The binder covers a patch of strands and loops on a bacterial type II toxin of the PemK/MazF family. The surface mixes exposed hydrophobic side chains with threonines, glutamines and basic residues, and a 66-residue minibinder meets it with a helix, a loop and neighbouring strands.

Target sequence: MNPKPGEVWLVDLGLAAKMRPVVIISRYDPNPPRALVIYVPVTTQYRGSAYEVVLPKFPFLQEGSVANVQGLGSIPSVRLERKLGELSDEVMFNIKQALVFALDLEVDIQQDGSPDADA

Starting binder: GKTFKVILKKYDYNKAFDVLFELVSSGKLKEGDNLIVYFEEKKSKEYIFAYYSDDMQFIVKKYKKQ

Structure prediction before any mutation:
């Protein structure tokens, strides 16, 4: 079971069959070296921080849901219960930016959308 | 909390989850509420119990007849 980044899954976090939705952030790998996935949880407890990304309305999430990158974790892929849906590339970009912030990374993510003016 | 009861024709745990999330996303099932999904299949008295504890967290268990 190899999910793709941006998929939203219901997962069993290992406590008394307690399940919650998470966003998969690990890259797709059809042959992963370990059966783990990296995720951020979805929560309705919005605190207005840079760790949180407001999610659009979905038929599989309670209104007001956010992705909380401060809750970043990994979980065995066997605990993925059910795919609920997928986030857009725009929402995923915001989540990745929140991860850059949360992990104190010094990255310069530039997409070359502008041809070199020397032409 | 409220208890919602739904009857499905056959064993279908995926459809039971669809019912749960439709109720949650529409705001009908809230924190503290329960969903019980029965299956009309008379050979089995299994049912699914789902409890919305809080914050998009759910306890989901299979139970057997009483």

All structures and binding effects here come from computation, and none is a laboratory measurement. Each round makes one swap in the binder and compares it with the parent, meaning the best design so far.

Is glutamine 57 to lysine, in the binder's fourth strand, a help, a hindrance or neither for binding? A large hindrance, by prediction. Gln57 rests against the target's Lys18 and Arg20, whereas the lysine variant finds no reliable placement. Adding a positive charge beside these basic residues probably causes repulsion.

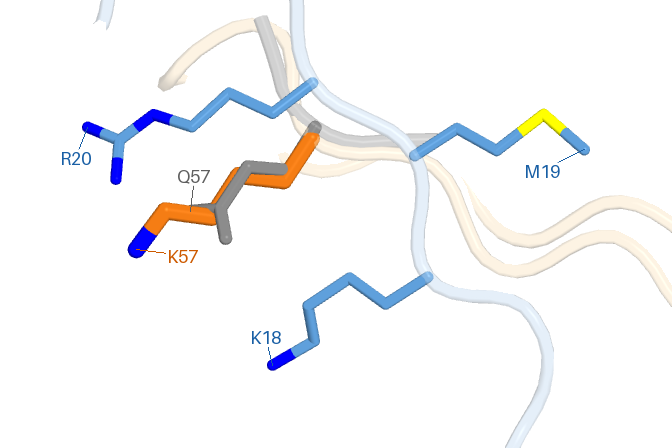
Glutamine 57 to lysine near target Lys18, Met19 and Arg20, with the old side chain gray, the new one orange and target residues blue. These views use one predicted model apiece and draw its polar contacts as dashes; the discussion ignores those that don't recur across predictions.

How does aspartate 55 to threonine, in the binder's loop, affect recognition of the target? Predicted recognition suffers badly. Asp55 forms a salt bridge with target Arg20, hydrogen-bonds to Thr43 and Thr44, and lies against Gln45. With threonine, the binder has no convincing position. A neutral, branched side chain presumably cannot replace a carboxylate in this network.

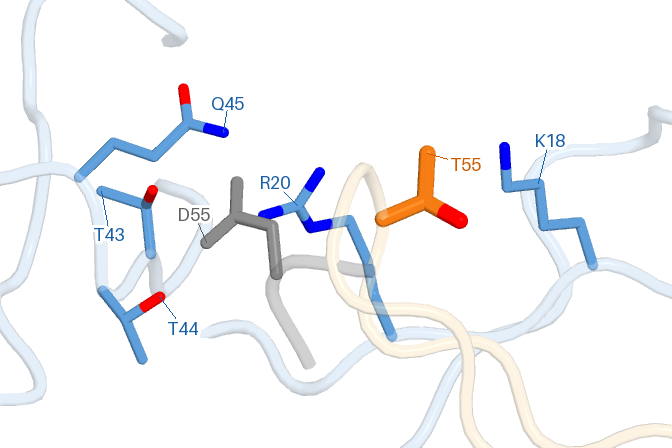
Aspartate 55 to threonine, overlaid on the parent's pose, with target Arg20, Thr43, Thr44 and Gln45.

Does aspartate 55 to serine strengthen the binder's hold? No, predicted binding gets much weaker, and the arrangement of the complex becomes uncertain. Serine is small and unbranched, so threonine's branching is unlikely to be the whole problem. A hydroxyl seems a poor substitute for a charged group that can accept hydrogen bonds from both target threonines.

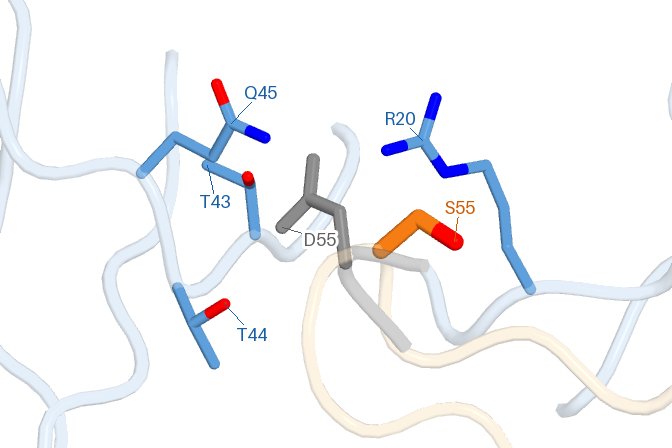
Aspartate 55 to serine beside target Arg20, Thr43, Thr44 and Gln45.

What is the verdict on tyrosine 52 to phenylalanine, in the binder's third strand? It is a major hindrance to modelled binding. Tyr52 hydrogen-bonds to target Gln62, and the variant has no dependable binding position. Since the swap keeps the ring and removes only the hydroxyl, that polar link probably matters.

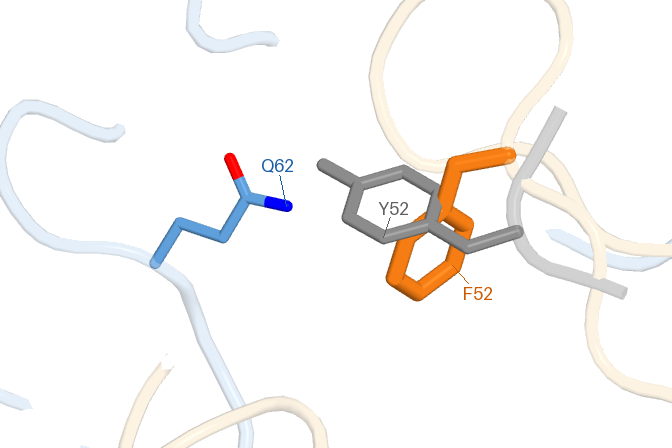
Tyrosine 52 to phenylalanine beside target Gln62.

What does methionine 56 to histidine, in the binder's loop, do to recognition? Computed recognition falls sharply. Met56 nestles against target Pro21, Leu61 and Gln62, but with histidine the binder does not settle clearly anywhere. A rigid, polar ring likely fits this partly greasy spot less well than a flexible hydrophobic chain.

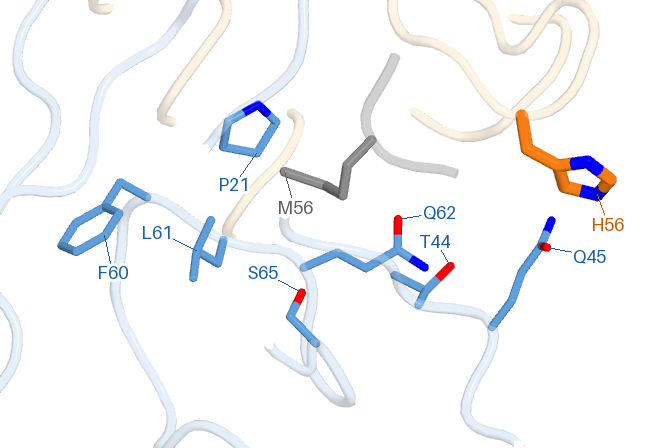
Methionine 56 to histidine, superimposed on the parent's pose, near target Pro21, Leu61 and Gln62.

Does valine 60 to isoleucine, in the binder's fourth strand, tighten the hold? No, predicted binding stays roughly where it is. Val60 leans on target Met19, while isoleucine only grazes Met19 and Leu10. Elsewhere, binder Asn14 comes to rest against target Arg82. The extra methyl group appears tolerated without adding useful packing, and the parent keeps valine.

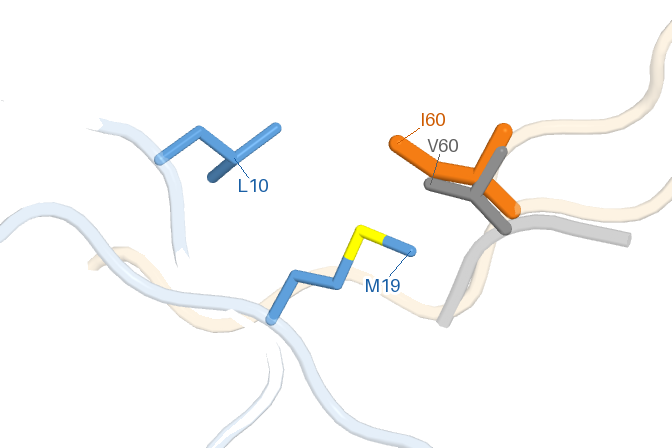
Valine 60 to isoleucine near target Leu10 and Met19.

Is serine 25 to glycine, in the binder's helix, a help, a hindrance or neither? A help, according to the prediction. Ser25 touches target Pro59 and hydrogen-bonds to its backbone; glycine instead uses its own backbone to bond with target Lys57. Binder Val60 also gains a backbone hydrogen bond with target Ala17, and binder Asn14 trades a hydrogen bond to target Arg82 for packing.

Removing the side chain may let the binder seat itself a little differently, benefiting even the distant strand. The Gly25 design becomes the parent.

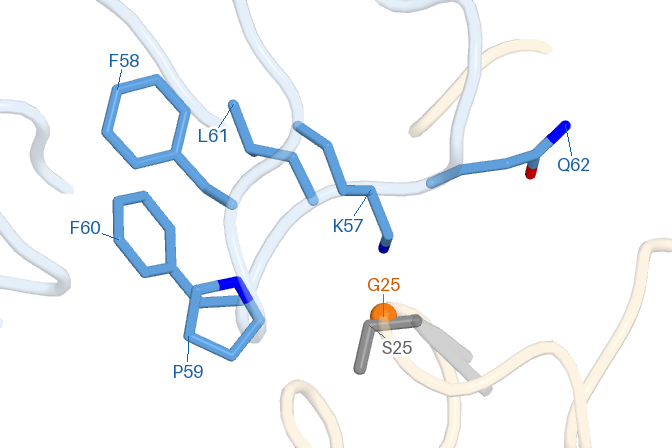
Serine 25 to glycine beside the target loop from Lys57 to Gln62.

How is recognition affected by aspartate 55 to methionine in the binder's loop? It is predicted to suffer severely, leaving no trustworthy model of the complex. Methionine has no charge for target Arg20 and little to offer the hydroxyls of Thr43 and Thr44. Hydrophobic bulk seems no replacement for those polar bonds.

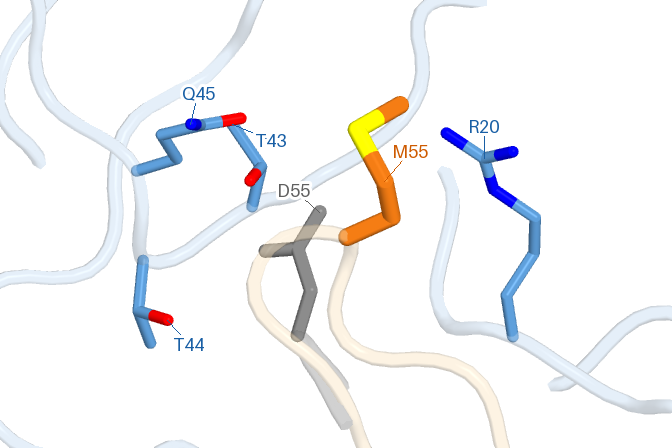
Aspartate 55 to methionine among target Arg20, Thr43, Thr44 and Gln45.

Does phenylalanine 58 to leucine, in the binder's fourth strand, strengthen binding? No, expected binding is far weaker, and the binder's placement is unresolved. Phe58 pairs with target Met19 backbone to backbone, which leucine could also do, so the contacts do not explain the loss. The ring may help hold the strand in position.

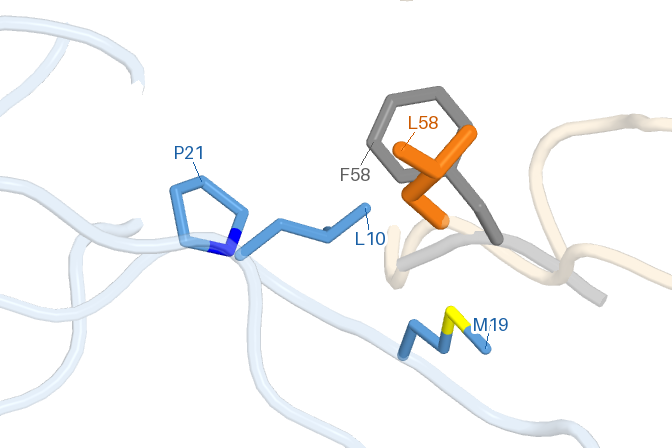
Phenylalanine 58 to leucine, laid over the parent's pose, near target Leu10, Met19 and Pro21.

Would aspartate 55 to glutamate, in the binder's loop, help, hinder or do neither? It hinders predicted binding greatly. Glutamate keeps the salt bridge and backbone hydrogen bond to target Arg20 but gives up aspartate's contacts with Thr43, Thr44 and Gln45. Binder Asp54 and Met56 pick up contacts with target Thr44, evidently without compensating, and binder Asn14 loses its packing against target Arg82.

Charge alone is apparently insufficient. Taken with the other swaps here, this suggests that the site needs a carboxylate at aspartate's shorter reach.

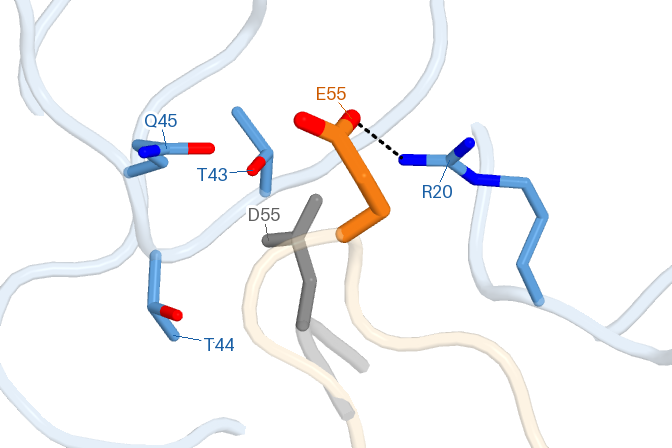
Aspartate 55 to glutamate with target Arg20, Thr43, Thr44 and Gln45.

What effect does valine 60 to tryptophan, in the binder's fourth strand, have on recognition? Modelled recognition suffers. Tryptophan still lies against target Met19, but the backbone hydrogen bond to target Ala17 disappears. Where isoleucine is accommodated, the much larger ring may nudge the strand away from its partner.

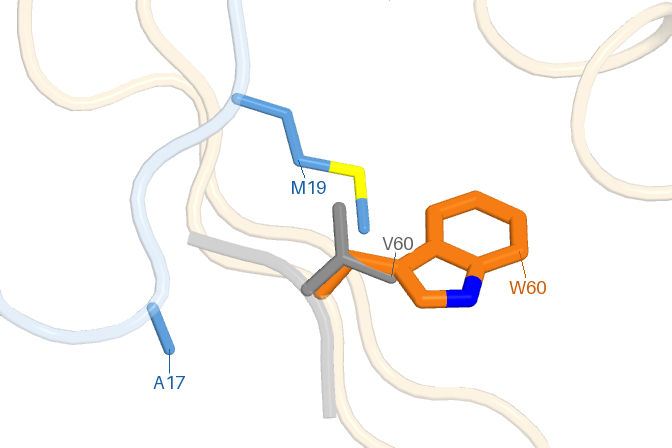
Valine 60 to tryptophan near target Ala17 and Met19.

Does lysine 61 to arginine, further along that binder strand, improve the grip? No, computed binding is about the same. Lys61 only brushes target Ala17, and arginine makes no lasting contact with the target. Exchanging basic residues at the rim probably leaves little to gain or lose, and lysine stays.

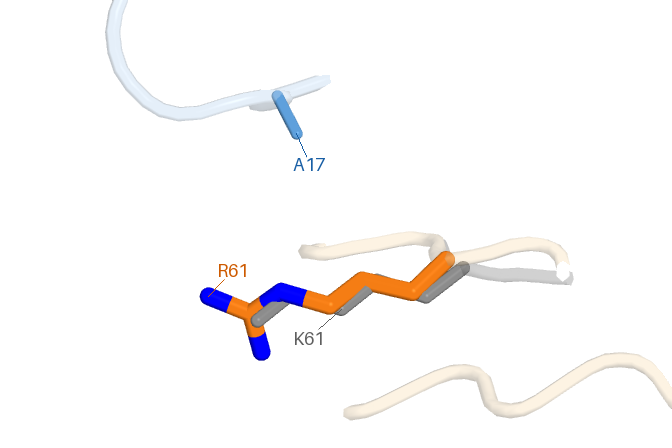
Lysine 61 to arginine beside target Ala17.

Is phenylalanine 58 to tyrosine, in the same binder strand, a help, a hindrance or neither? A serious hindrance in the prediction, with no well-defined complex. The backbone bond to target Met19 again offers no explanation. An added hydroxyl may be unwelcome in hydrophobic surroundings; together with leucine, this points to a need for phenylalanine's particular shape and nonpolar character.

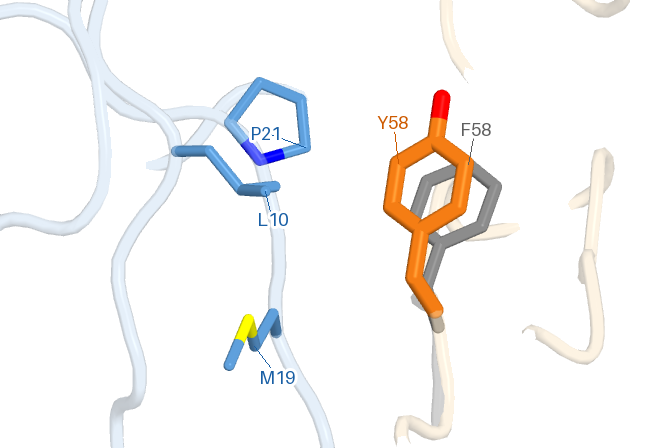
Phenylalanine 58 to tyrosine near target Leu10, Met19 and Pro21.

How does glutamine 57 to phenylalanine, in the binder's fourth strand, change recognition? Predicted recognition deteriorates greatly. Glutamine's contacts with target Lys18 and Arg20 give way to an uncertain binding arrangement. Aromatic rings can stack against basic side chains, but this one may be too bulky or too nonpolar for the site.

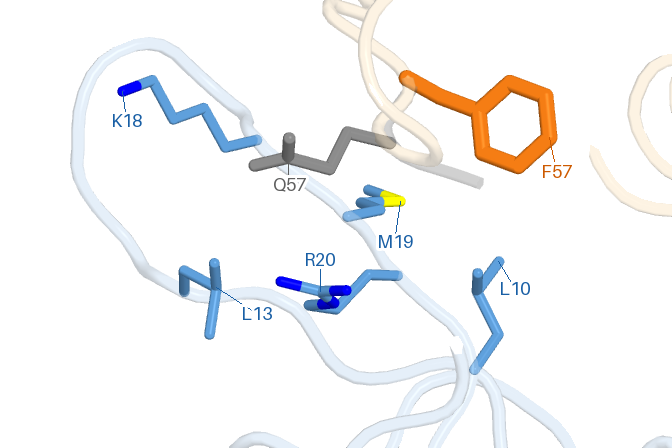
Glutamine 57 to phenylalanine near target Leu13, Lys18 and Arg20.

Does methionine 56 to leucine, in the binder's loop, strengthen the hold? No, expected binding hardly changes. Leucine keeps target Pro21 but exchanges Leu61 and Gln62 for Val42, Thr43 and Thr44. Binder Phe17 gains contact with target Glu81, while binder Tyr52 stops packing against target Gln62. Given the histidine result, an aliphatic side chain seems to matter more than which neighbours it touches. The parent retains methionine.

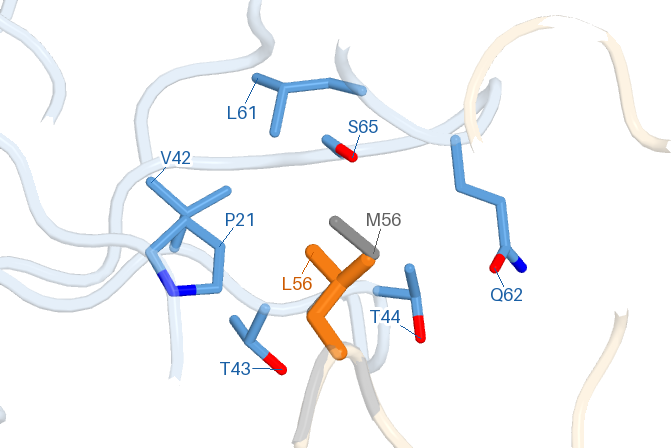
Methionine 56 to leucine among target Pro21, Val42, Thr43, Thr44, Leu61 and Gln62.

What is the verdict on glutamine 57 to glutamate, in the binder's fourth strand? It is a predicted help. Like glutamine, glutamate lies against target Lys18, and it now forms a salt bridge with target Arg20. Binder Ile59 also comes into contact with target Lys18. The swap preserves shape while adding negative charge, which likely complements this basic patch and fits the loss seen with lysine. Glu57 joins Gly25 in the new parent.

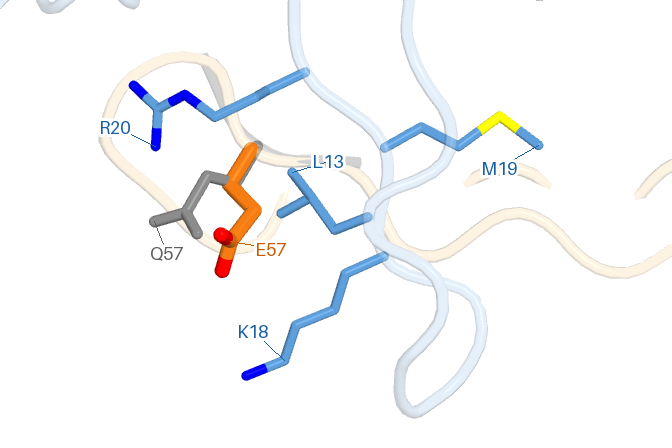
Glutamine 57 to glutamate near target Lys18 and Arg20.

What does phenylalanine 17 to leucine, in the binder's helix, do to recognition? Computed recognition improves. Phe17 rests on target Leu10, Met19 and Arg82, and leucine keeps Leu10 and Arg82. Binder Tyr13 gains a hydrogen bond to target Glu81, and binder Glu57 packs against target Arg20. Meanwhile, binder Phe21 loses touch with target Pro21, as does binder Ile59 with target Lys18.

With gains and losses together, the cause is unclear, though a smaller hydrophobic side chain may let the helix sit more comfortably. Leu17 is carried into the parent.

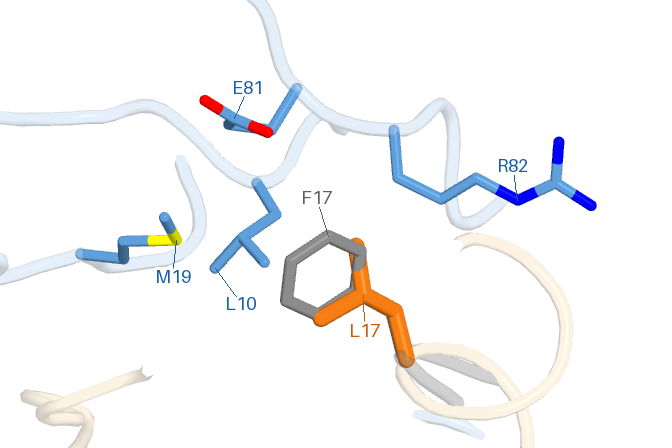
Phenylalanine 17 to leucine near target Leu10, Met19, Glu81 and Arg82.

Does glutamate 57 to leucine, in the binder's fourth strand, strengthen binding? No, predicted binding gets far weaker, and the binder has no secure placement. Leucine cannot form glutamate's salt bridge with target Arg20. Since neutral glutamine is workable while leucine and phenylalanine are not, the site appears to need polarity, with negative charge as a further benefit.

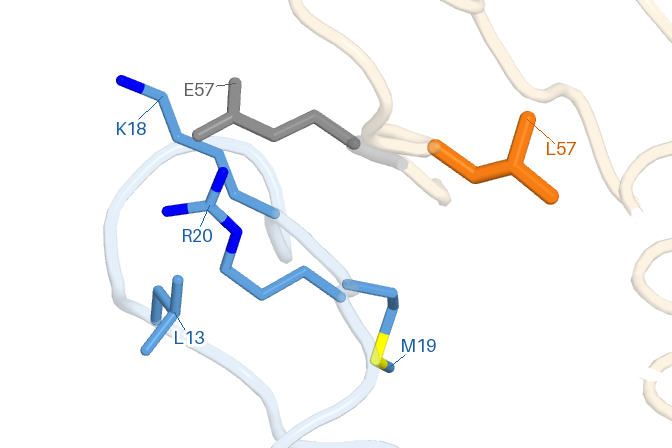
Glutamate 57 to leucine near target Leu13, Lys18 and Arg20.

The best design overall combines serine 25 to glycine, glutamine 57 to glutamate and phenylalanine 17 to leucine. It is predicted to bind far better than the starting binder, and its interface is modelled with confidence.

Final binder: GKTFKVILKKYDYNKALDVLFELVGSGKLKEGDNLIVYFEEKKSKEYIFAYYSDDMEFIVKKYKKQ

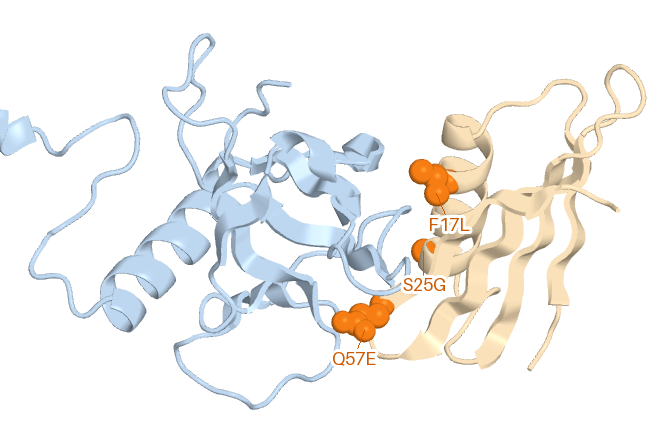
The whole final complex, with the target pale blue, the binder pale orange and the side chains that differ from the start as orange spheres.

For this target, the predictions favor a closely fitted binder loop and strand around the target's Arg20. Binder position 55 wants aspartate, which reaches target Thr43 and Thr44; threonine, serine, methionine and even glutamate fare much worse. Position 57 does best with glutamate paired to target Arg20, and should avoid positive or hydrophobic side chains. Between them, position 56 accepts methionine or leucine against target Pro21, but not histidine. Binder Tyr52 should keep its hydroxyl for target Gln62.

Along the strand, the predictions favor preserving the backbone pairing with target Met19 and Ala17. That means phenylalanine at binder position 58 and a modest hydrophobic residue at 60, with valine or isoleucine preferred over tryptophan. Position 61 takes lysine or arginine about equally.

On the helix, smaller side chains are favored at the positions tried: leucine at 17 against target Leu10 and Arg82, and glycine at 25 beside the target's Lys57 loop. Binder Phe21 covers target Leu10, Phe60 and Leu84, and binder Asp18 forms a salt bridge with target Arg82. Both contacts persist in the final model, although no swap tests their importance.